# Reading a nanobody interface on a DUF1905 protein

A tryptophan set in a loop is the landmark of this site on a DUF1905 domain-containing protein from the Sinorhizobium/Ensifer group. Its broad ring offers a packing surface beside a group of strands with aromatic and small polar side chains.

The target sequence is: MAEFEFDAELWLYPGKGGWHFITLPADIAGQIRFLTEPKTRGWRSETVIARTGWTEWTTSIFPDKASGSFLLPVKAEVRRQEKLVAGQVVRIILMLNRA

The binder is a 126-residue nanobody, which starts as: QVQLVESGGGLVQPGGSLRLSCVASGFSLSTDELFQIGWFRQAPGKEREGLSRILFFRDIITSYSDSVKGRFTISRDNAKNTVYLQMNSLKPEDTAVYYCARGELDAVFPEEYDYWGQGTQVTVSS

In silico complex, binder last:
């Protein structure tokens, strides 16, 4: 399982639903594209296990043309447990599911 | 009220093709809401498994399970408020009831999807 660790800002999506995202740093995004494109493109590149603080959750990352990177959704339960609000820089550990 | 209705199932020979339709009502595929529509199947005595999904984000994203990648294609027609699953090169092991479902954008497992259709039977038999 490939693992990445980074700091990134939690931000509020300006649309409906109160979605909060983290934009992956460019170098992390590049590594993920490399690891997923030839072997797993189109079916496994979206599912990750994410961790911040003491909370771990399974979710998807989404390619995002606007940033040139991937977005990680941070659900309300995680934000409540770790006391996260938009504007904070958070430490994220991502684990990709590898075959 | 959110509702999903599948159609297009039936009996087909191995190697054949079917196109399933998932007609949505109570919401629009052209909305600016963030969500996903997924196709699942369940064979007798087995757990429901995810096959493909389309994520309605600022970019439209599609994904597939290993068991169907290269054979199945998910698509949509916003004017008809319909999501499709084109199934090619069908095998006997594809025999199952096929469901479409709507979930939050970040849903991963079947139990995280909120709205389900009633299912359509697909039988692949020699």
């Amino acid at each position: 399982m490939a693992e990445f660790e980074f700091d990134a800002e939690l931000w509020l999506y300006p649309g409906k639903g109160g979605w909060h995202f983290i934009t992956l740093p460019a170098d992390i995004a590049g590594q993920i594209r490399f690891l997923t494109e030839p072997k797993t493109r189109g079916w496994r590149s979206e599912t990750v296990i994410a961790r911040t603080g003491w909370t771990e959750w399974t979710t998807s990352i989404f390619p995002d043309k606007a940033s040139g990177s991937f977005l990680l959704p941070v659900k309300a339960e995680v934000r409540r447990q770790e006391k996260l609000v938009a504007g904070q820089v958070v430490r994220i550990i991502l684990m990709l599911n590898r075959a | 009220q959110v509702q999903l209705v599948e159609s297009g199932g039936g009996l087909v020979q191995p190697g054949g093709s079917l196109r399933l339709s998932c007609v949505a009502s109570g919401f629009s595929l052209s909305t600016d809401e963030l969500f996903q529509i997924g196709w699942f199947r369940q064979a007798p005595g087995k757990e429901r498994e995810g096959l493909s999904r389309i994520l309605f984000f600022r970019d439209i994203i599609t994904s597939y399970s290993d068991s169907v990648k290269g054979r199945f294609t998910i698509s949509r027609d916003n004017a008809k408020n319909t999501v499709y699953l084109q199934m090619n090169s069908l095998k006997p092991e594809d025999t199952a009831v096929y469901y479409c479902a709507r979930g939050e954008l970040d849903a991963v497992f079947p139990e995280e999807y909120d709205y389900w259709g009633q299912g359509t039977q697909v039988t692949v038999s020699s």

Residues are numbered sequentially along each chain, not by an antibody scheme. At the start, the binding loops CDR1 and CDR3 meet the landmark, target Trp19, while CDR2 lies along target Phe62 to Lys65. Every structure here, and every judgment that binding rises, falls or holds, is computed rather than measured. Each design is made from the best design so far and compared with it.

## 1. L34V

Binder Leu34, in CDR1, rests against target Tyr13, Trp19 and Phe21. The L34V variant's predicted affinity probably stays level with that of the starting design. The shorter valine keeps Tyr13 and Trp19 but loses Phe21, which suggests that reaching the third ring adds little. Leucine stays.

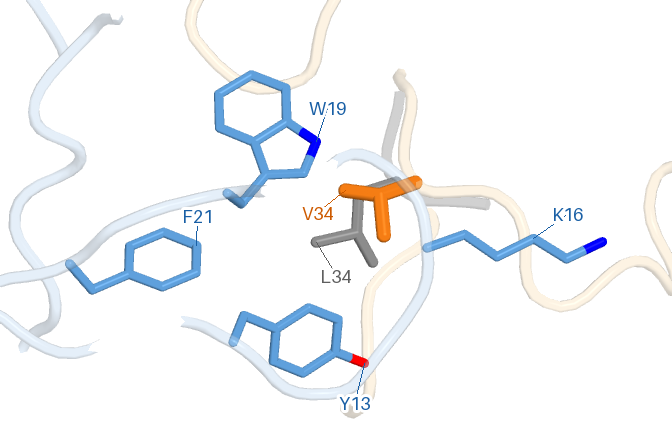
L34V is shown with the old side chain in gray, the new one in orange, and target Tyr13, Lys16, Trp19 and Phe21 in blue. Dashes in these pictures mark polar contacts in a single prediction; only those that persist from model to model count as bonds in the text.

## 2. L105N

Binder Leu105, in CDR3, lies against target Trp19 and Phe62. What is modeled here is L105N, and it appears to impair binding. Asparagine reaches the same rings, but its amide is costly to remove from water and probably suits them less well than a hydrocarbon does. Leucine is kept.

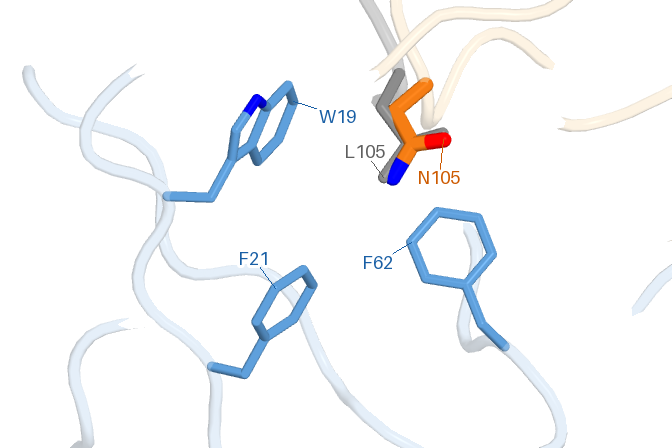
L105N is shown with target Trp19, Phe21 and Phe62.

## 3. L55F

Binder Leu55, in CDR2, touches target Phe62. Bearing the L55F substitution, the binder is predicted to bind more strongly. The partner is still Phe62, so the gain may come from a better fit of ring against ring. Binder Arg58 also picks up target Tyr13. L55F is carried forward.

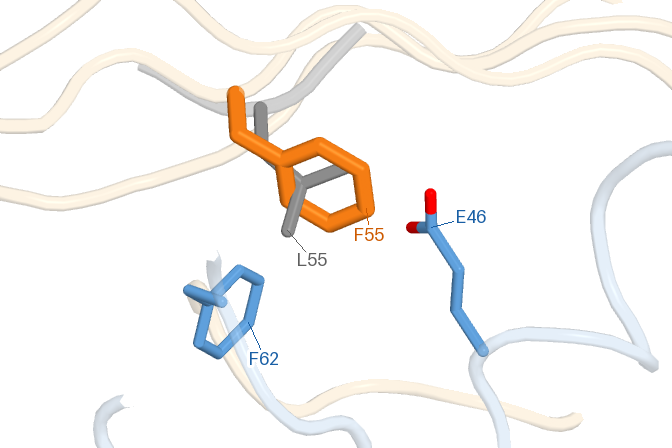
L55F is shown with target Glu46 and Phe62.

## 4. F57W, D59Y and V108Q

In CDR2, binder Phe57 contacts target Tyr13, Phe21, Phe62 and Leu71, while binder Asp59 touches target Lys65 near the like-charged Asp64. In CDR3, Val108 meets target Thr47, Thr58 and Thr59. The sequence containing F57W, D59Y and V108Q is predicted to bind more loosely.

The new tryptophan and tyrosine both hydrogen-bond to the backbone of target Pro63, and the glutamine to target Thr47 and Ser60. However, the tryptophan loses Tyr13, and binder Arg53 loses its own bond to Ser60. The new bonds may not repay the disturbance, though no single substitution can be blamed. None is kept.

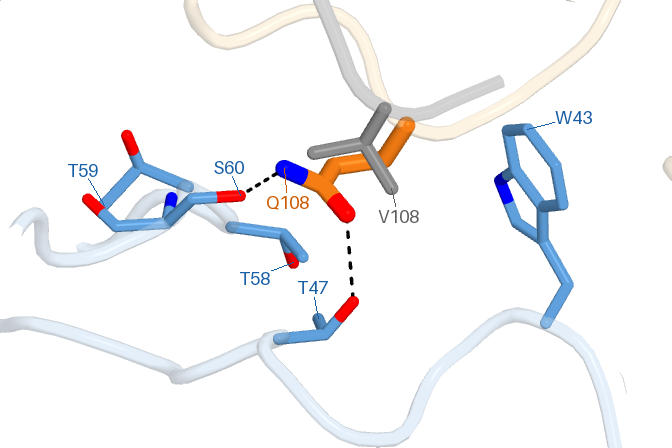
V108Q is shown with target Trp43, Thr47, Thr58, Thr59 and Ser60.

## 5. E111G

Binder Glu111, in CDR3, has no lasting contact with the target. The E111G variant's computed affinity probably rises above that of the best design so far. Glycine makes no contact either, and binder Leu34 slips off target Phe21, so the contacts do not explain the gain. A change in loop flexibility or charge is possible. E111G joins L55F.

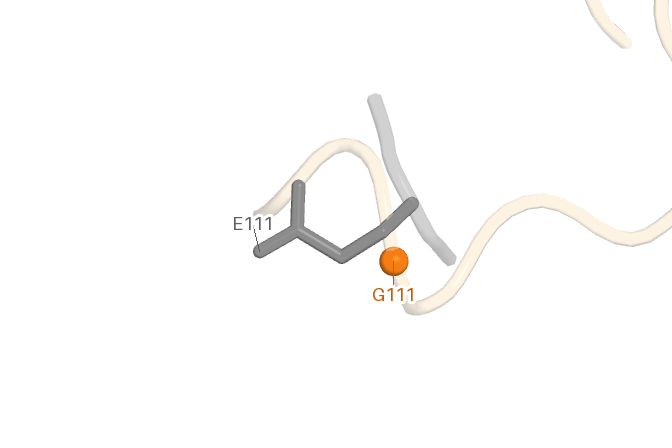
E111G is shown, with no target residue near enough to draw.

## 6. F57V, I60L and D106L

Binder Phe57 sits in its largely aromatic patch, Ile60 in CDR2 grazes target Trp43, and Asp106 in CDR3 rests on target Trp19 and Pro73. Modeled together, F57V, I60L and D106L appear to impair binding.

Binder Val57 retains only target Phe62, binder Leu60 has no stable partner, and binder Leu106 adds Phe62. The salt bridge from binder Asp32 to target Lys16 also disappears. Losing the ring at position 57 is a plausible cost, but this design does not isolate it. All three are dropped.

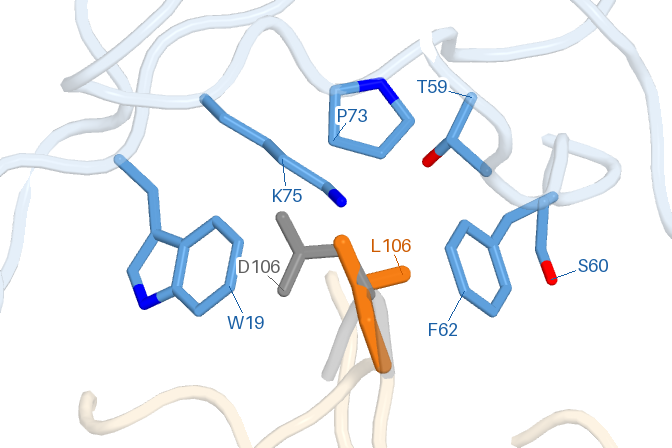
D106L is shown with target Trp19, Thr59, Ser60, Phe62, Pro73 and Lys75.

## 7. I60P

Binder Ile60, with its faint touch on target Trp43, now changes alone. With I60P, the binder is expected to bind less strongly. Proline makes no persistent contact, and so small a change in contacts explains little. Its ring restricts the backbone, which may be unhelpful in this version of CDR2. Isoleucine stays.

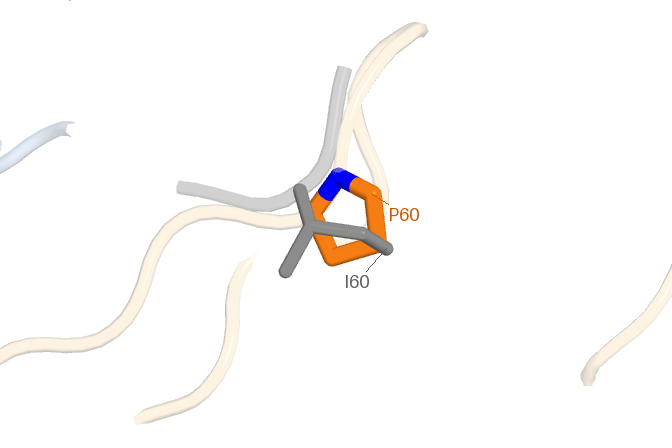
I60P is shown, with no target residue close enough to include.

## 8. Q36N

Binder Gln36, in CDR1, has no regular partner on the target. The sequence containing Q36N is predicted to bind about as tightly as the best design so far. Asparagine also stays clear of the target, so shortening this amide probably matters little. It is not adopted here.

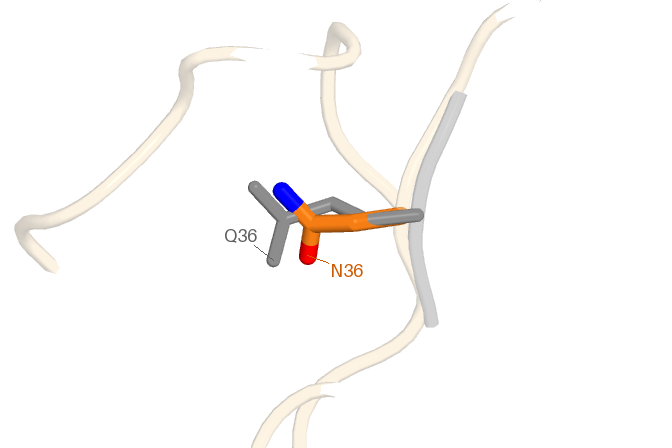
Q36N is shown, with no target residue within drawing range.

## 9. T62D, D106S and E112D

Binder Thr62, in CDR2, shares a backbone hydrogen bond with target Ser45. In CDR3, Asp106 contacts target Trp19 and Pro73, and Glu112 skims target Lys75. With T62D, D106S and E112D, predicted affinity sinks far below that of the best design so far.

Binder Asp62 hydrogen-bonds to target Arg44 and Ser45, but binder Ser106 only brushes the surface and Asp112 makes no lasting contact. The salt bridge to target Lys16 is lost too. Weaker packing around target Trp19 may contribute, although the three effects cannot be separated. The set is discarded.

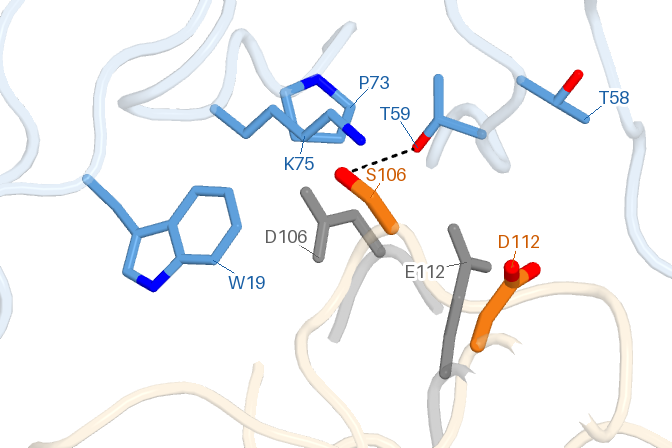
D106S and E112D are shown with target Trp19, Thr58, Thr59, Pro73 and Lys75.

## 10. Q36N, D59F and I60P

Binder Gln36 is off the interface, binder Asp59 touches target Lys65, and binder Ile60 grazes target Trp43. What is modeled is Q36N with D59F and I60P, and the combination appears to enhance binding.

Binder Phe59 spreads across target Trp43, Pro63 and Lys65, while binder Asn36 makes no contact and Pro60 only a glancing one. Binder Phe55 gains target Ser60, and binder Thr62 bonds to target Arg44. Replacing a charge with a ring beside nonpolar groups is an attractive explanation, since Q36N alone is neutral and I60P alone unfavorable. Yet D59F is not tested alone, and proline may behave differently beside it. All three are carried forward.

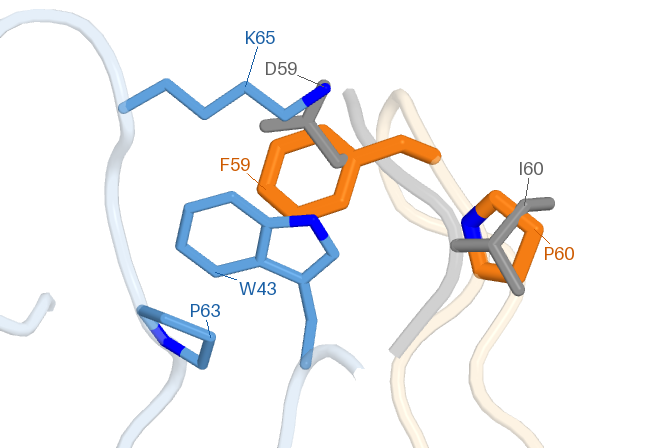
D59F and I60P are shown with target Trp43, Pro63 and Lys65.

## 11. F55L, F59R and D106T

Binder Phe55 now covers target Ser45, Ser60 and Phe62. Binder Phe59 holds target Trp43, Pro63 and Lys65, and binder Asp106 still meets target Trp19 and Pro73. Bearing F55L, F59R and D106T, the binder is predicted to bind far less strongly.

No reliable bound arrangement emerges, so there are no new contacts to interpret. Removing two rings and placing a positive charge near Lys65 could both hurt, but that is conjecture. None is retained.

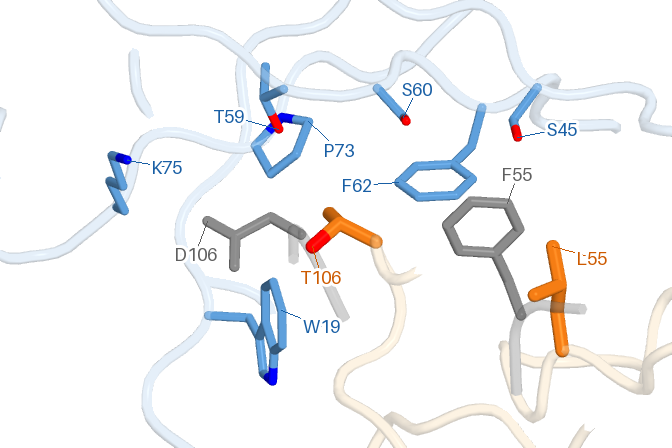
D106T and F55L are shown with target Trp19, Ser45, Thr59, Ser60, Phe62, Pro73 and Lys75.

## 12. E104D

Binder Glu104, in CDR3, leans on target Trp19. The sequence containing E104D is computed to bind with essentially unchanged tightness. Aspartate preserves both charge and contact, so the extra length seems unnecessary. Glutamate remains.

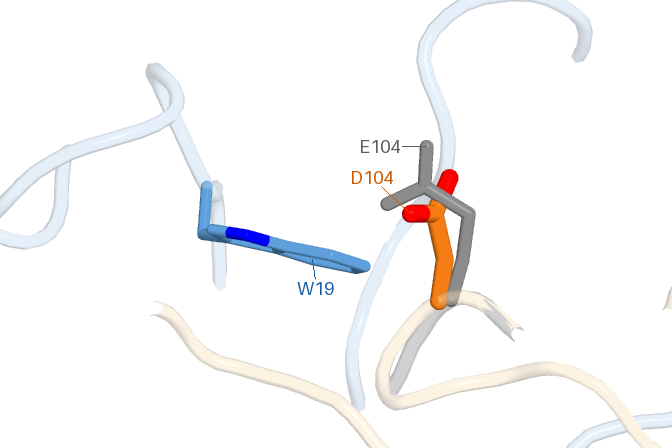
E104D is shown with target Trp19.

## 13. F55I

Binder Phe55 lies over target Ser45, Ser60 and Phe62. The F55I variant's predicted affinity falls far below that of the best design so far. Isoleucine reaches only Phe62. Binder Phe59 also loses target Trp43 and Pro63, and binder Thr62 loses its backbone bond to Trp43. The ring at position 55 therefore seems to help seat the surrounding loop, which fits its advantage over leucine in design 3. Phenylalanine stays.

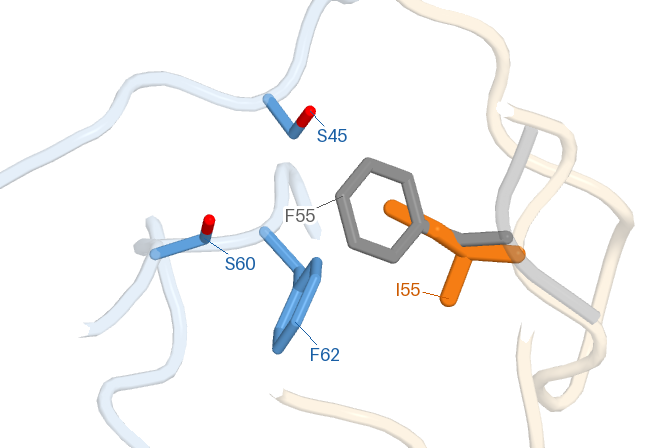
F55I is shown with target Ser45, Ser60 and Phe62.

## 14. T31G, F55L and P60I

Binder Thr31, in CDR1, has no stable contact. Binder Phe55 covers target Ser45, Ser60 and Phe62, and binder Pro60 brushes target Trp43. When T31G, F55L and P60I are modeled, they appear to impair binding severely.

The leucine keeps only Phe62, and neither the glycine nor the isoleucine engages the target. Binder Phe57 loses Phe62, and binder Arg53 loses its bond to target Thr47. This agrees with a preference for a ring at position 55, though the other substitutions may share the cost. All are dropped.

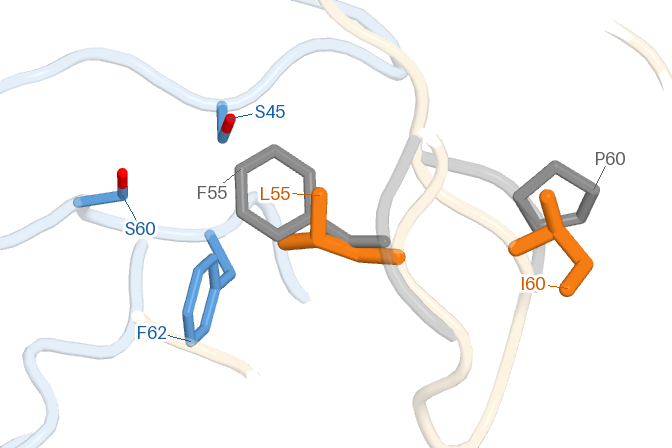
F55L and P60I are shown with target Ser45, Ser60 and Phe62.

## 15. F59M

Binder Phe59 contacts target Trp43, Pro63 and Lys65. Carrying F59M, the binder is expected to bind with about the same strength. Methionine keeps Trp43 and Lys65 and trades Pro63 for target Asp64, suggesting that a sizeable nonpolar side chain can serve here without being aromatic. Phenylalanine is kept.

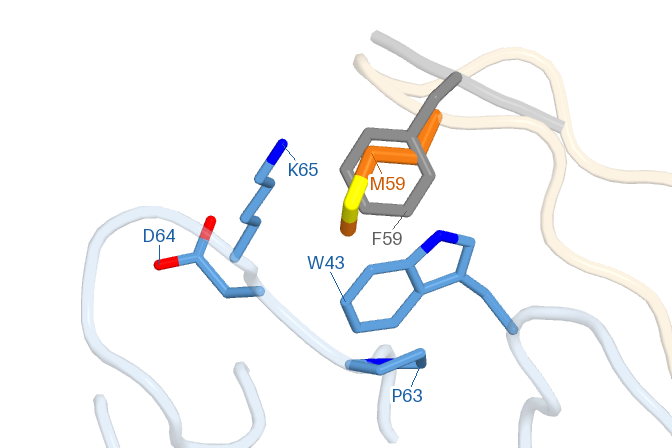
F59M is shown with target Trp43, Pro63, Asp64 and Lys65.

## 16. R53T

Binder Arg53, in CDR2, hydrogen-bonds to target Thr47 and Ser60. The sequence containing R53T is predicted to bind more loosely. Threonine makes neither bond, probably because it is too short to span the gap, and binder Thr62 loses its bond to target Arg44. Arginine stays.

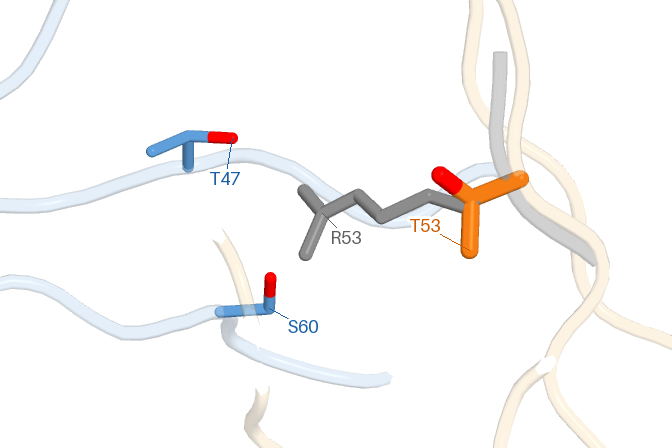
R53T is shown with target Thr47 and Ser60.

## The resulting design

The best design overall carries Q36N, L55F, D59F, I60P and E111G: QVQLVESGGGLVQPGGSLRLSCVASGFSLSTDELFNIGWFRQAPGKEREGLSRIFFFRFPITSYSDSVKGRFTISRDNAKNTVYLQMNSLKPEDTAVYYCARGELDAVFPGEYDYWGQGTQVTVSS

It is predicted to bind far better than the starting design, and its interface is modeled with confidence.

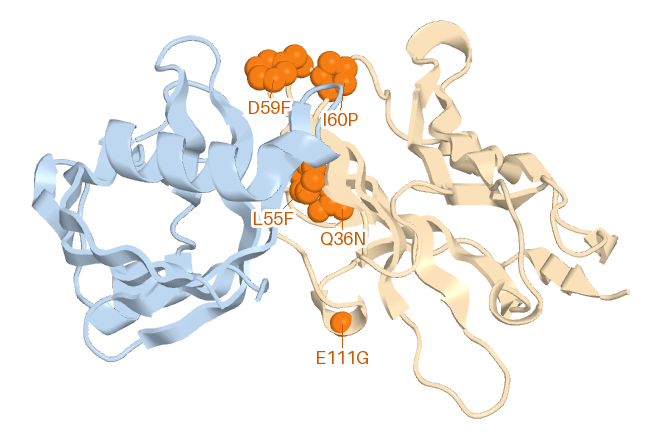
The whole final complex is shown with the target in pale blue, the binder in pale orange, and side chains that differ from the start as orange spheres.

## What this target wants from a binder

The predictions favor a CDR2 rich in large nonpolar side chains. The clearest preference is for phenylalanine at binder position 55, over target Phe62, where leucine and isoleucine both fare worse. Position 59 accepts phenylalanine or methionine against target Trp43 and Lys65. Binder Phe57 fills the patch around target Phe21 and Leu71, although its replacements are tested only in combinations.

Polar contacts frame this packing. The predictions favor the long reach of binder Arg53 to target Thr47 and Ser60. The final model also pairs the backbone of binder Thr62 with target Trp43 and Ser45, and has salt bridges from binder Asp32 and Arg58 to target Lys16 and Asp64, respectively. Around target Trp19, nonpolar leucine is favored at binder position 105, while positions 34 and 104 tolerate shorter side chains of the same kind. Glycine is favored at 111 for reasons the contacts do not reveal.

The predictions argue against removing the ring at 55, making 105 polar, shortening 53 or introducing proline at 60 on its own. Replacing binder Asp106 also calls for caution, since every design that does so fares worse, though always alongside other substitutions.